Nanobody mutations at the surface of a cyanobacterial response regulator

The target is a response regulator from Cyanophyceae, or possibly a single domain of one. Its site is a helix near the start of the chain, together with the strand that follows. The helix exposes both charged and hydrophobic side chains.

Target sequence: MITVLVIEDNLDFQKVLVTWLYLENFFVLTAENGAVGLQMIRTEQPDMVLCDLHMPILNGMSLLKLIRQEPKIASTFFFIMTAGCEDAAYQEAQRYRVDGWIDKSRIWERIPEIIAGRFR

The binder is a nanobody (VHH), numbered sequentially along its chain and not by an antibody convention.

Starting sequence: QVQLVESGGGLVRTGGSLRLSCAASGSLSDEYVVKWYRQAPGLQREWIATITDLRPPKYASSVEGRFTGSRENEETVYLYLNNLEPEDTAVYYCEVFDVERLERYWGQGTQVTVSS

The predicted pose of the binder on its target:
Amino acid sequence: MITVLVIEDNLDFQKVLVTWLYLENFFVLTAENGAVGLQMIRTEQPDMVLCDLHMPILNGMSLLKLIRQEPKIASTFFFIMTAGCEDAAYQEAQRYRVDGWIDKSRIWERIPEIIAGRFR
Amino acid sequence: QVQLVESGGGLVRTGGSLRLSCAASGSLSDEYVVKWYRQAPGLQREWIATITDLRPPKYASSVEGRFTGSRENEETVYLYLNNLEPEDTAVYYCEVFDVERLERYWGQGTQVTVSS
């Protein structure tokens, strides 16, 4: 069973995404900000992380950078979710080897594609 | 604190039927999802059914057509096991996901034994 960590501060979107993942038979963990998310990555070592770009406390870009610098979790399968066009942030994420960049409006089709490409 | 109790297991002959129940020991939100699993000795836990008001019920191919899940009241979910075979012998578990709280709860399981 694939474990997905959802890091998202918008609780309405988090609820929808988590419920969808649960119905698709993923094991789902949640964090409301990047700081909680980082601790969960360290302790739970999820198979996949879906992280919002913009969050209070510790944002998705900062979390990505921290993860990539910490040897035991540096290879975390990490995706940034965004609602809009963010060319500069996208280029920065690529420098830190983000595993993907997901438009939230297309997340329902993107997750199955990612899973099929990685966990088959 | 919600705890789940599965019940209704027992010994039954091949071709027989049982009704399992999954009861919450606390309040659940109005929207929740129930999954049924089973684990035979020496095997991995197997998903067998998902029962929810959000989608049509889904069943594993190994039990489809023989097992039926139902939410007949707000506190109890049933799994009707029909045309039981010896390979259905397992401990049966329910798992409940509370959609509003984003919390999962598990039971301790109920033993089903199907004799030849």

Structures and outcomes alike are computed, with each effect taken from a comparison of predicted interfaces and none from measurement. Every trial is made on the best design so far, called the parent sequence, and judged against it.

In the starting model the binder gathers around the target's Tyr22 and Leu23. From CDR1, Val33 touches both, while Lys35 hydrogen bonds to Asn25 and the backbone of Tyr22. From CDR2, Leu54 and Arg55 rest on Leu23. In CDR3, Glu95, Phe97 and Arg104 meet Tyr22, and Val99, Glu100 and Leu102 lie by the target's Lys15.

Trial 1 puts arginine in place of the binder's Glu100, which is predicted to impair binding. The glutamate forms a salt bridge with the target's Lys15, and the mutant yields no reliable model of the complex. Reversing the charge probably turns attraction into repulsion in this pose.

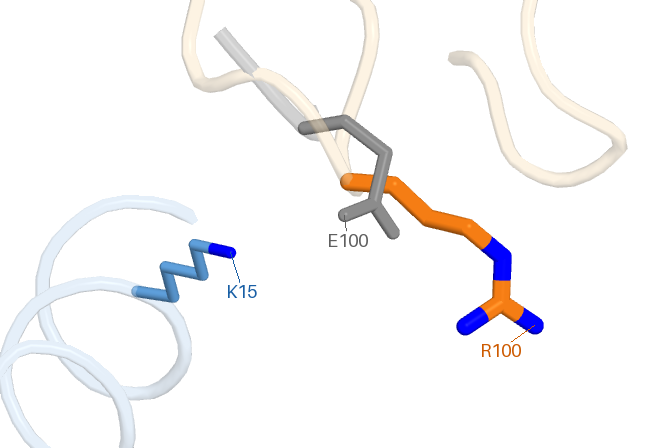
Arginine in place of Glu100 near Lys15, with the old side chain in gray, the new one in orange and target residues in blue. These views use one predicted model apiece and draw its polar contacts as dashes; the text follows the consensus of the predictions, so the two can differ.

Trial 2 puts glycine in place of both Arg55 and Leu102. This binder is expected to hold the target less avidly than the parent sequence. Arg55 lies against the target's Leu23 and pairs with Glu24, while Leu102 covers Lys15 and Val18. Glycine offers no side chain for either job and makes the loops more flexible. The binder's placement becomes uncertain, and the loss cannot be divided between the two mutations.

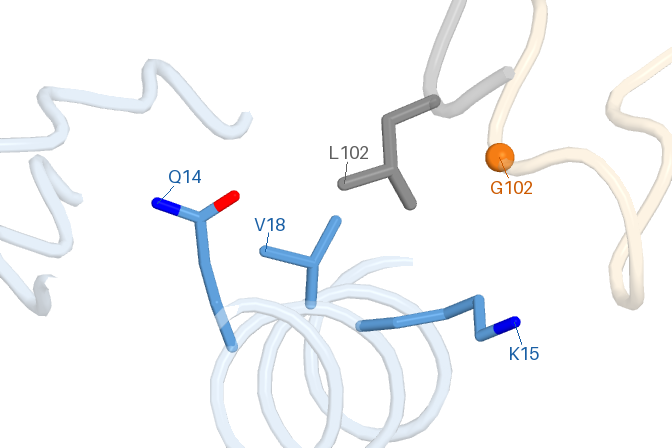
Glycine in place of Leu102, with the target's Gln14, Lys15 and Val18.

Trial 3 combines phenylalanine in place of Leu54 with glycine in place of Leu102. Predicted binding is worse than that of the parent sequence. Leu54 normally sits on the target's Leu23, but no dependable pose shows what a ring would do there. Both glycine-bearing pairs remove the Leu102 side chain, which makes that a plausible common cause, though neither tests it alone.

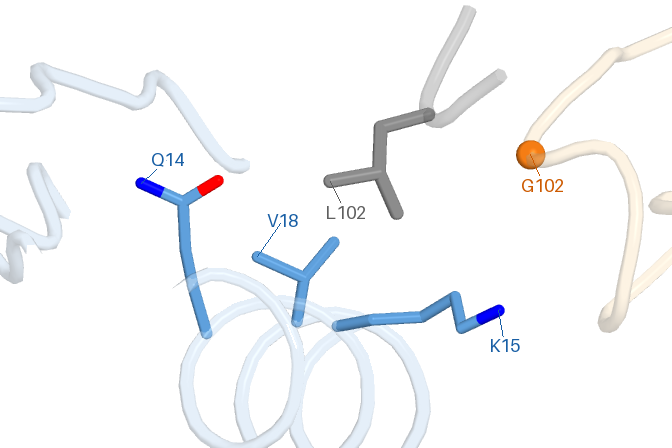
Glycine in place of Leu102, shown beside Gln14, Lys15 and Val18 of the target.

In trial 4, the sequence with aspartate in place of Glu100 is modelled to bind about as tightly as before. The shorter acid keeps the salt bridge to the target's Lys15, so in this pose the charge seems to matter more than the reach. The parent sequence stays as it is.

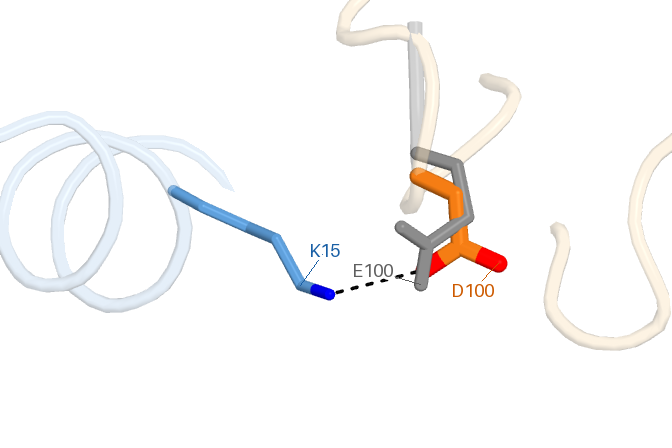
Aspartate in place of Glu100, with the target's Lys15.

Trial 5 alters the binder with glutamate in place of Leu102, and its predicted grip loosens. An acid might seem a good neighbor for the target's Lys15, but the leucine also lies against Val18, a nonpolar surface that offers nothing to a charge. The mutant finds no settled pose, suggesting that this position needs hydrophobic contact.

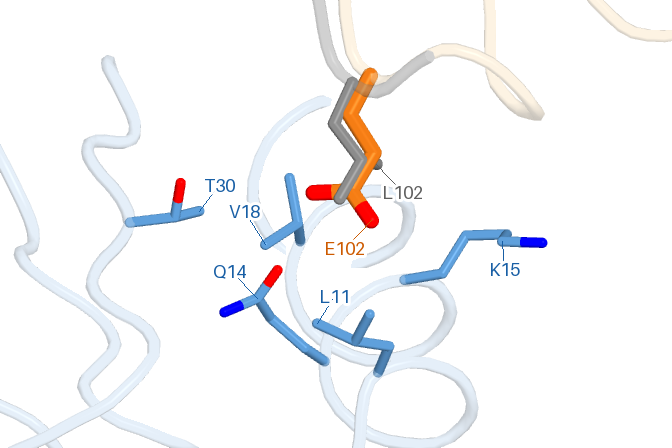
Glutamate in place of Leu102, with the target's Leu11, Gln14, Lys15, Val18 and Thr30.

When trial 6 introduces arginine in place of Val99, the computed complex is about as stable as before. Valine touches the target's Lys15 and Thr19, whereas arginine keeps only Thr19. The long, flexible side chain can perhaps hold its charge clear of the interface. The mutation is not carried forward.

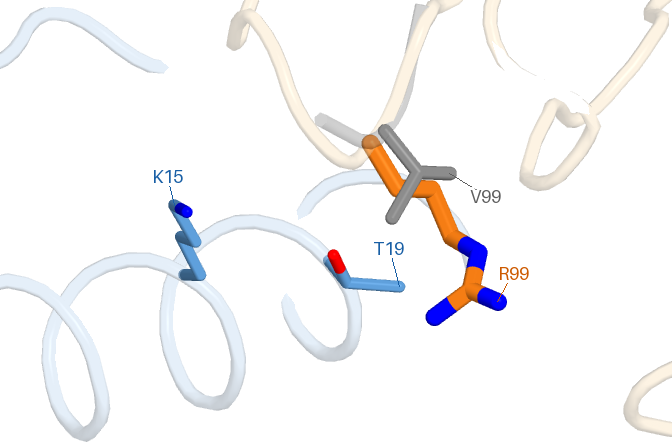
Arginine in place of Val99, with the target's Lys15 and Thr19.

Trial 7 puts phenylalanine in place of Arg55, which appears in the prediction to improve binding. The salt bridge to the target's Glu24 goes, and the ring spreads over Thr19 and Trp20 as well as Leu23. Burying this largely hydrophobic patch is probably worth more than the ion pair.

The whole binder also shifts. Its Leu54 now meets the target's Val16 and Thr19, and Thr52 reaches Leu23. Lys35 gives up its hydrogen bonds to Tyr22 and Asn25, Phe97 leaves Thr19, and Leu102 now lies on the strand at Leu29 and Thr30. The Phe55 design becomes the parent sequence.

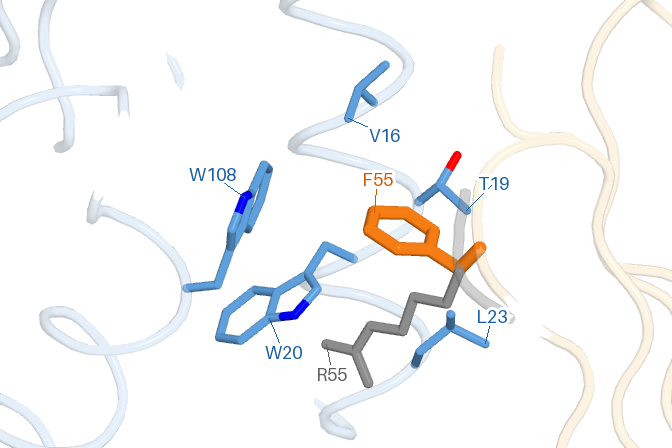
Phenylalanine in place of Arg55, with the old binder laid onto the new pose and the target's Val16, Thr19, Trp20, Leu23 and Trp108.

Trial 8 puts arginine in place of Glu100, this time alongside Phe55. The binder is predicted to hold the target more avidly than the parent sequence. Glutamate lies against the target's Lys15 and forms a salt bridge with it. Arginine stays against Lys15, despite the like charge, and extends to Leu11, touching it and hydrogen bonding to its backbone. The binder's Glu31 also comes to rest on Lys15.

The same mutation did worse in trial 1, so its value depends on the background. The shifted pose presumably brings Leu11 within reach and lets the new contacts outweigh the repulsion. Arg100 joins Phe55 in the parent sequence.

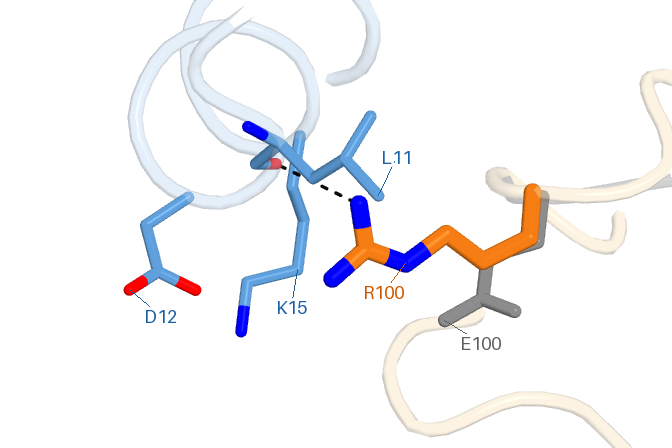
Arginine in place of Glu100, with the target's Leu11, Asp12 and Lys15.

Trial 9 tests tyrosine in place of Leu102, and computed binding is far worse than that of the parent sequence. Leucine fits against the target's Leu29 and Thr30, while the tyrosine mutant cannot be placed with confidence. A long, rigid ring with a polar tip may be too much to accommodate against the strand.

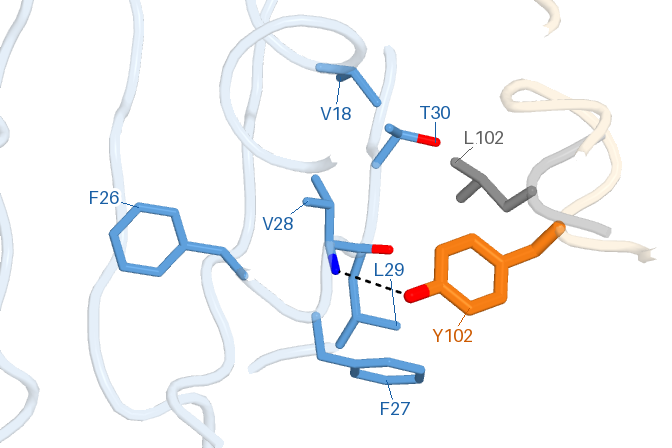
Tyrosine in place of Leu102, with the target's Val18, Phe26, Phe27, Val28, Leu29 and Thr30.

In trial 10, the sequence with histidine in place of Leu102 is predicted to bind much more loosely. Again no reliable pose replaces the leucine's contact with the target's Leu29 and Thr30. Histidine is smaller than tyrosine, so bulk alone is an unlikely explanation. Taken with glutamate and glycine in the earlier pose, these results suggest a need for an aliphatic side chain.

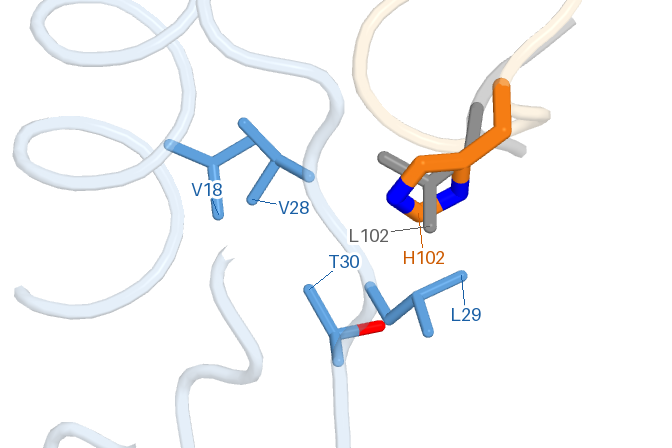
Histidine in place of Leu102, with the target's Val18, Val28, Leu29 and Thr30.

Trial 11 alters the binder with threonine in place of Val99, and the modelled grip slackens. Valine now touches the target's Lys15, Val18 and Thr19, and threonine keeps Val18 and Thr19 but loses Lys15. The two have nearly the same shape, so the cost may come from setting a hydroxyl against the helix without a partner. Arginine also lost Lys15 and was tolerated, but it is more flexible and was tried before the pose shifted.

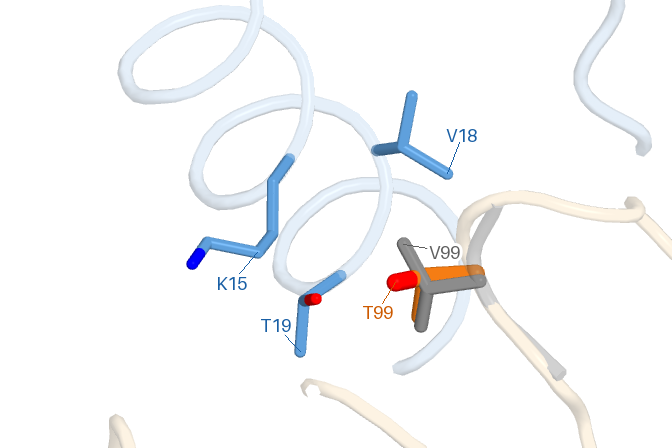
Threonine in place of Val99, with the target's Lys15, Val18 and Thr19.

When trial 12 introduces tryptophan in place of Phe97, the predicted complex is essentially no different in strength. The larger ring keeps the contact with the target's Tyr22 and adds Val18. There seems to be room for it but little reward, and Phe97 remains in the parent sequence.

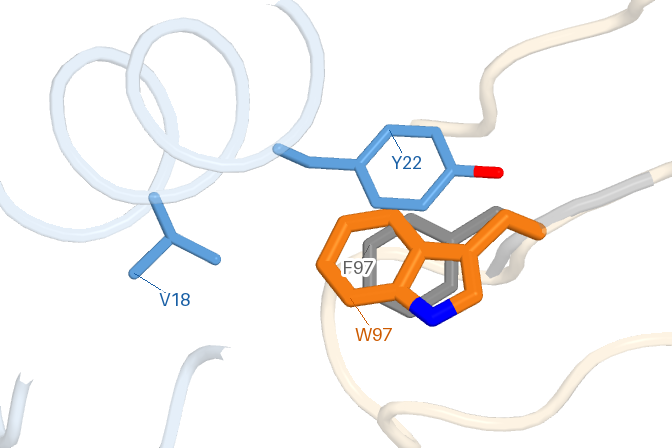
Tryptophan in place of Phe97, with the target's Val18 and Tyr22.

Trial 13 puts tyrosine in place of Leu54, which is predicted to impair binding severely. Leucine rests on the target's Val16 and Thr19. Tyrosine keeps Val16 but leaves Thr19 for Lys15, which it touches and hydrogen bonds to, while the binder's Leu102 loses Thr30. The ring may disturb how the binder sits, at a cost that the new hydrogen bond does not repay.

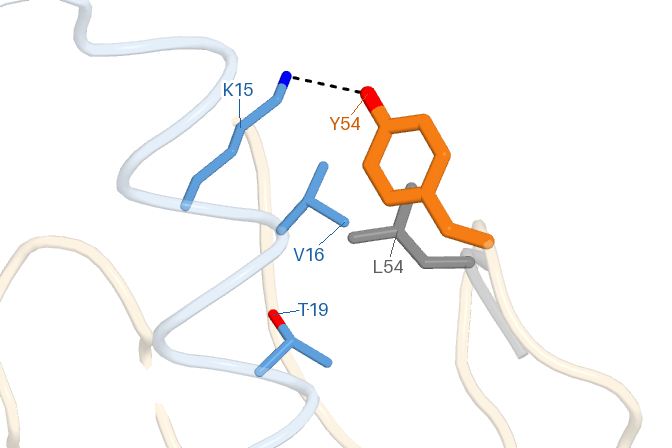
Tyrosine in place of Leu54, with the target's Lys15, Val16 and Thr19.

Trial 14 tests lysine in place of Arg100. This binder is expected to hold the target less avidly than the parent sequence. Arginine's hydrogen bond to the target's Leu11 backbone and its contacts with Leu11 and Lys15 all disappear, and lysine makes no lasting contact of its own. Positive charge alone seems insufficient without arginine's length and flat guanidinium group.

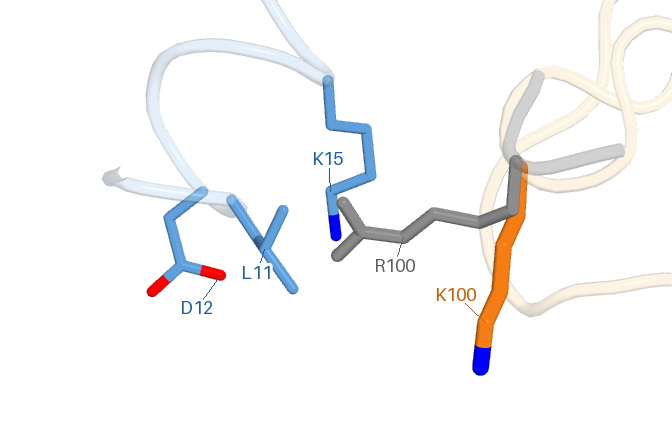
Lysine in place of Arg100, with the target's Leu11, Asp12 and Lys15.

Trial 15 combines leucine in place of Phe97 with histidine in place of Arg100. Predicted binding falls far below that of the parent sequence, and no trustworthy pose emerges. The pair removes both the aromatic ring against the target's Tyr22 and the long side chain that reaches Leu11. Either could matter, and the trial does not separate them.

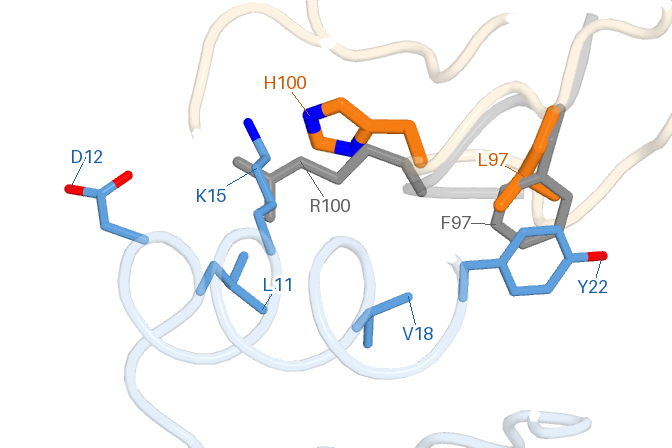
Histidine in place of Arg100 and leucine in place of Phe97, with the target's Leu11, Asp12, Lys15, Val18 and Tyr22.

In trial 16, the sequence with glutamine in place of Arg100 is computed to bind more loosely. Glutamine removes the like charge beside the target's Lys15 and can donate hydrogen bonds, yet it holds on to neither Lys15 nor Leu11. As with lysine, the loss of arginine's particular contacts is the likely cause.

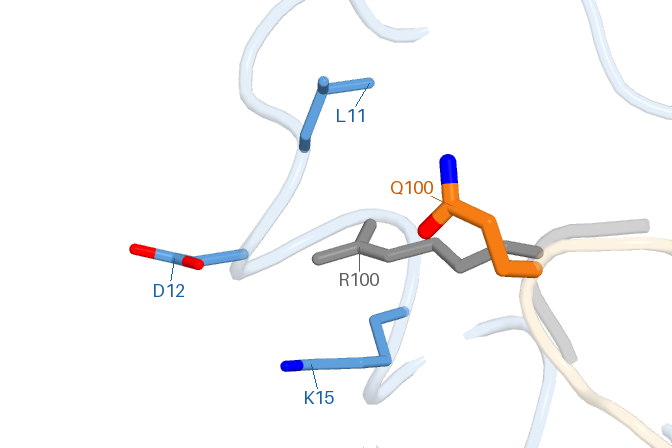
Glutamine in place of Arg100, with the target's Leu11, Asp12 and Lys15.

Trial 17 alters the binder with valine in place of Phe97, and its predicted grip becomes much looser. Valine still touches the target's Tyr22, but the surrounding contacts change. The binder's Lys35 regains its hydrogen bonds to Asn25 and the Tyr22 backbone, and Thr50 meets Leu23. Meanwhile Glu95 loses its hydrogen bond to Tyr22, and Arg100 lets go of Leu11. Since tryptophan is tolerated, a large ring here probably holds CDR3 in position for those contacts.

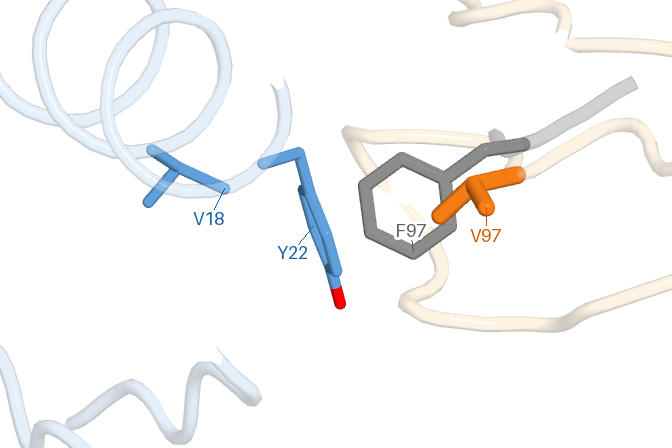
Valine in place of Phe97, with the target's Val18 and Tyr22.

When trial 18 introduces serine in place of Lys35 and asparagine in place of Thr52, the predicted complex is tighter. Lys35 lies against the target's Tyr22, whereas serine makes no persistent contact. Thr52 rests on Leu23, whereas asparagine only grazes Thr19 and Leu23. These local changes do not explain the gain. Farther away, the binder's Arg100 acquires a salt bridge with the target's Asp12, perhaps because the pair lets the binder settle differently. Neither mutation can be credited alone, and both are carried forward.

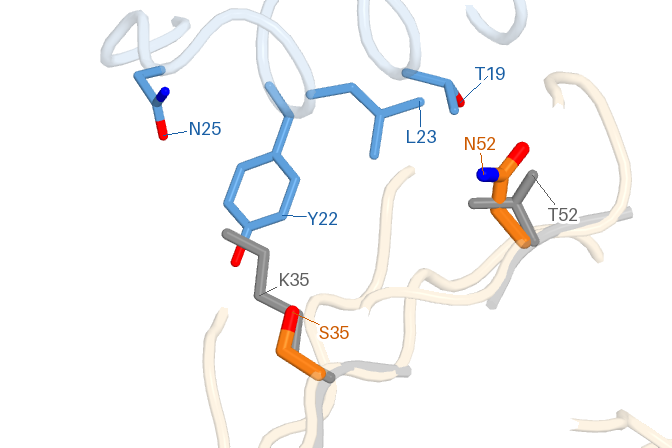
Asparagine in place of Thr52 and serine in place of Lys35, with the target's Thr19, Tyr22, Leu23 and Asn25.

The best design overall carries Ser35, Asn52, Phe55 and Arg100. It is predicted to bind far better than the starting nanobody, and its interface is modelled with confidence.

Final sequence: QVQLVESGGGLVRTGGSLRLSCAASGSLSDEYVVSWYRQAPGLQREWIATINDLFPPKYASSVEGRFTGSRENEETVYLYLNNLEPEDTAVYYCEVFDVRRLERYWGQGTQVTVSS

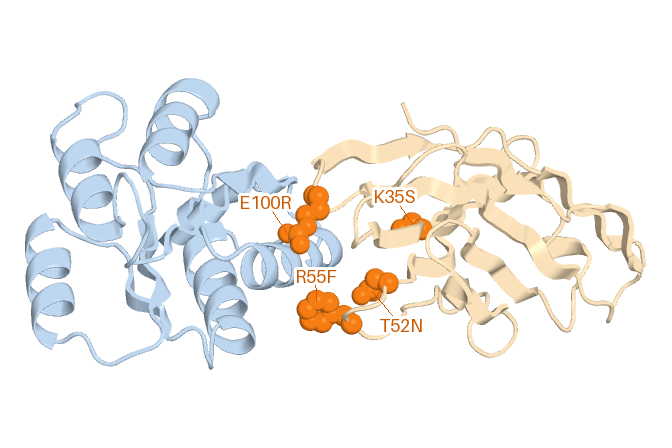
The final complex, with the target in pale blue, the binder in pale orange and side chains that differ from the start as orange spheres.

For this target, the predictions favor hydrophobic coverage of the helix, supported by a few well-placed polar contacts. Phenylalanine at binder position 55 covers the target's Val16, Thr19, Trp20 and Leu23, with leucine at 54 beside it on Val16 and Thr19. The target's Tyr22 is best met by a large aromatic at 97, together with Val33 and a hydrogen bond from Glu95. Valine at 99 suits Lys15 and Val18, and leucine at 102 suits the strand at Leu29 and Thr30.

At the charged end of the helix, the models prefer arginine at binder position 100, provided Phe55 is present. It reaches the target's Leu11 backbone and Asp12, while the binder's Asp30 and Glu31 attend to Lys15. Serine at 35 and asparagine at 52 are favored as a pair. The predictions argue against polar or aromatic replacements at 102, tyrosine at 54, threonine at 99, a small side chain at 97, and lysine or glutamine as substitutes for Arg100.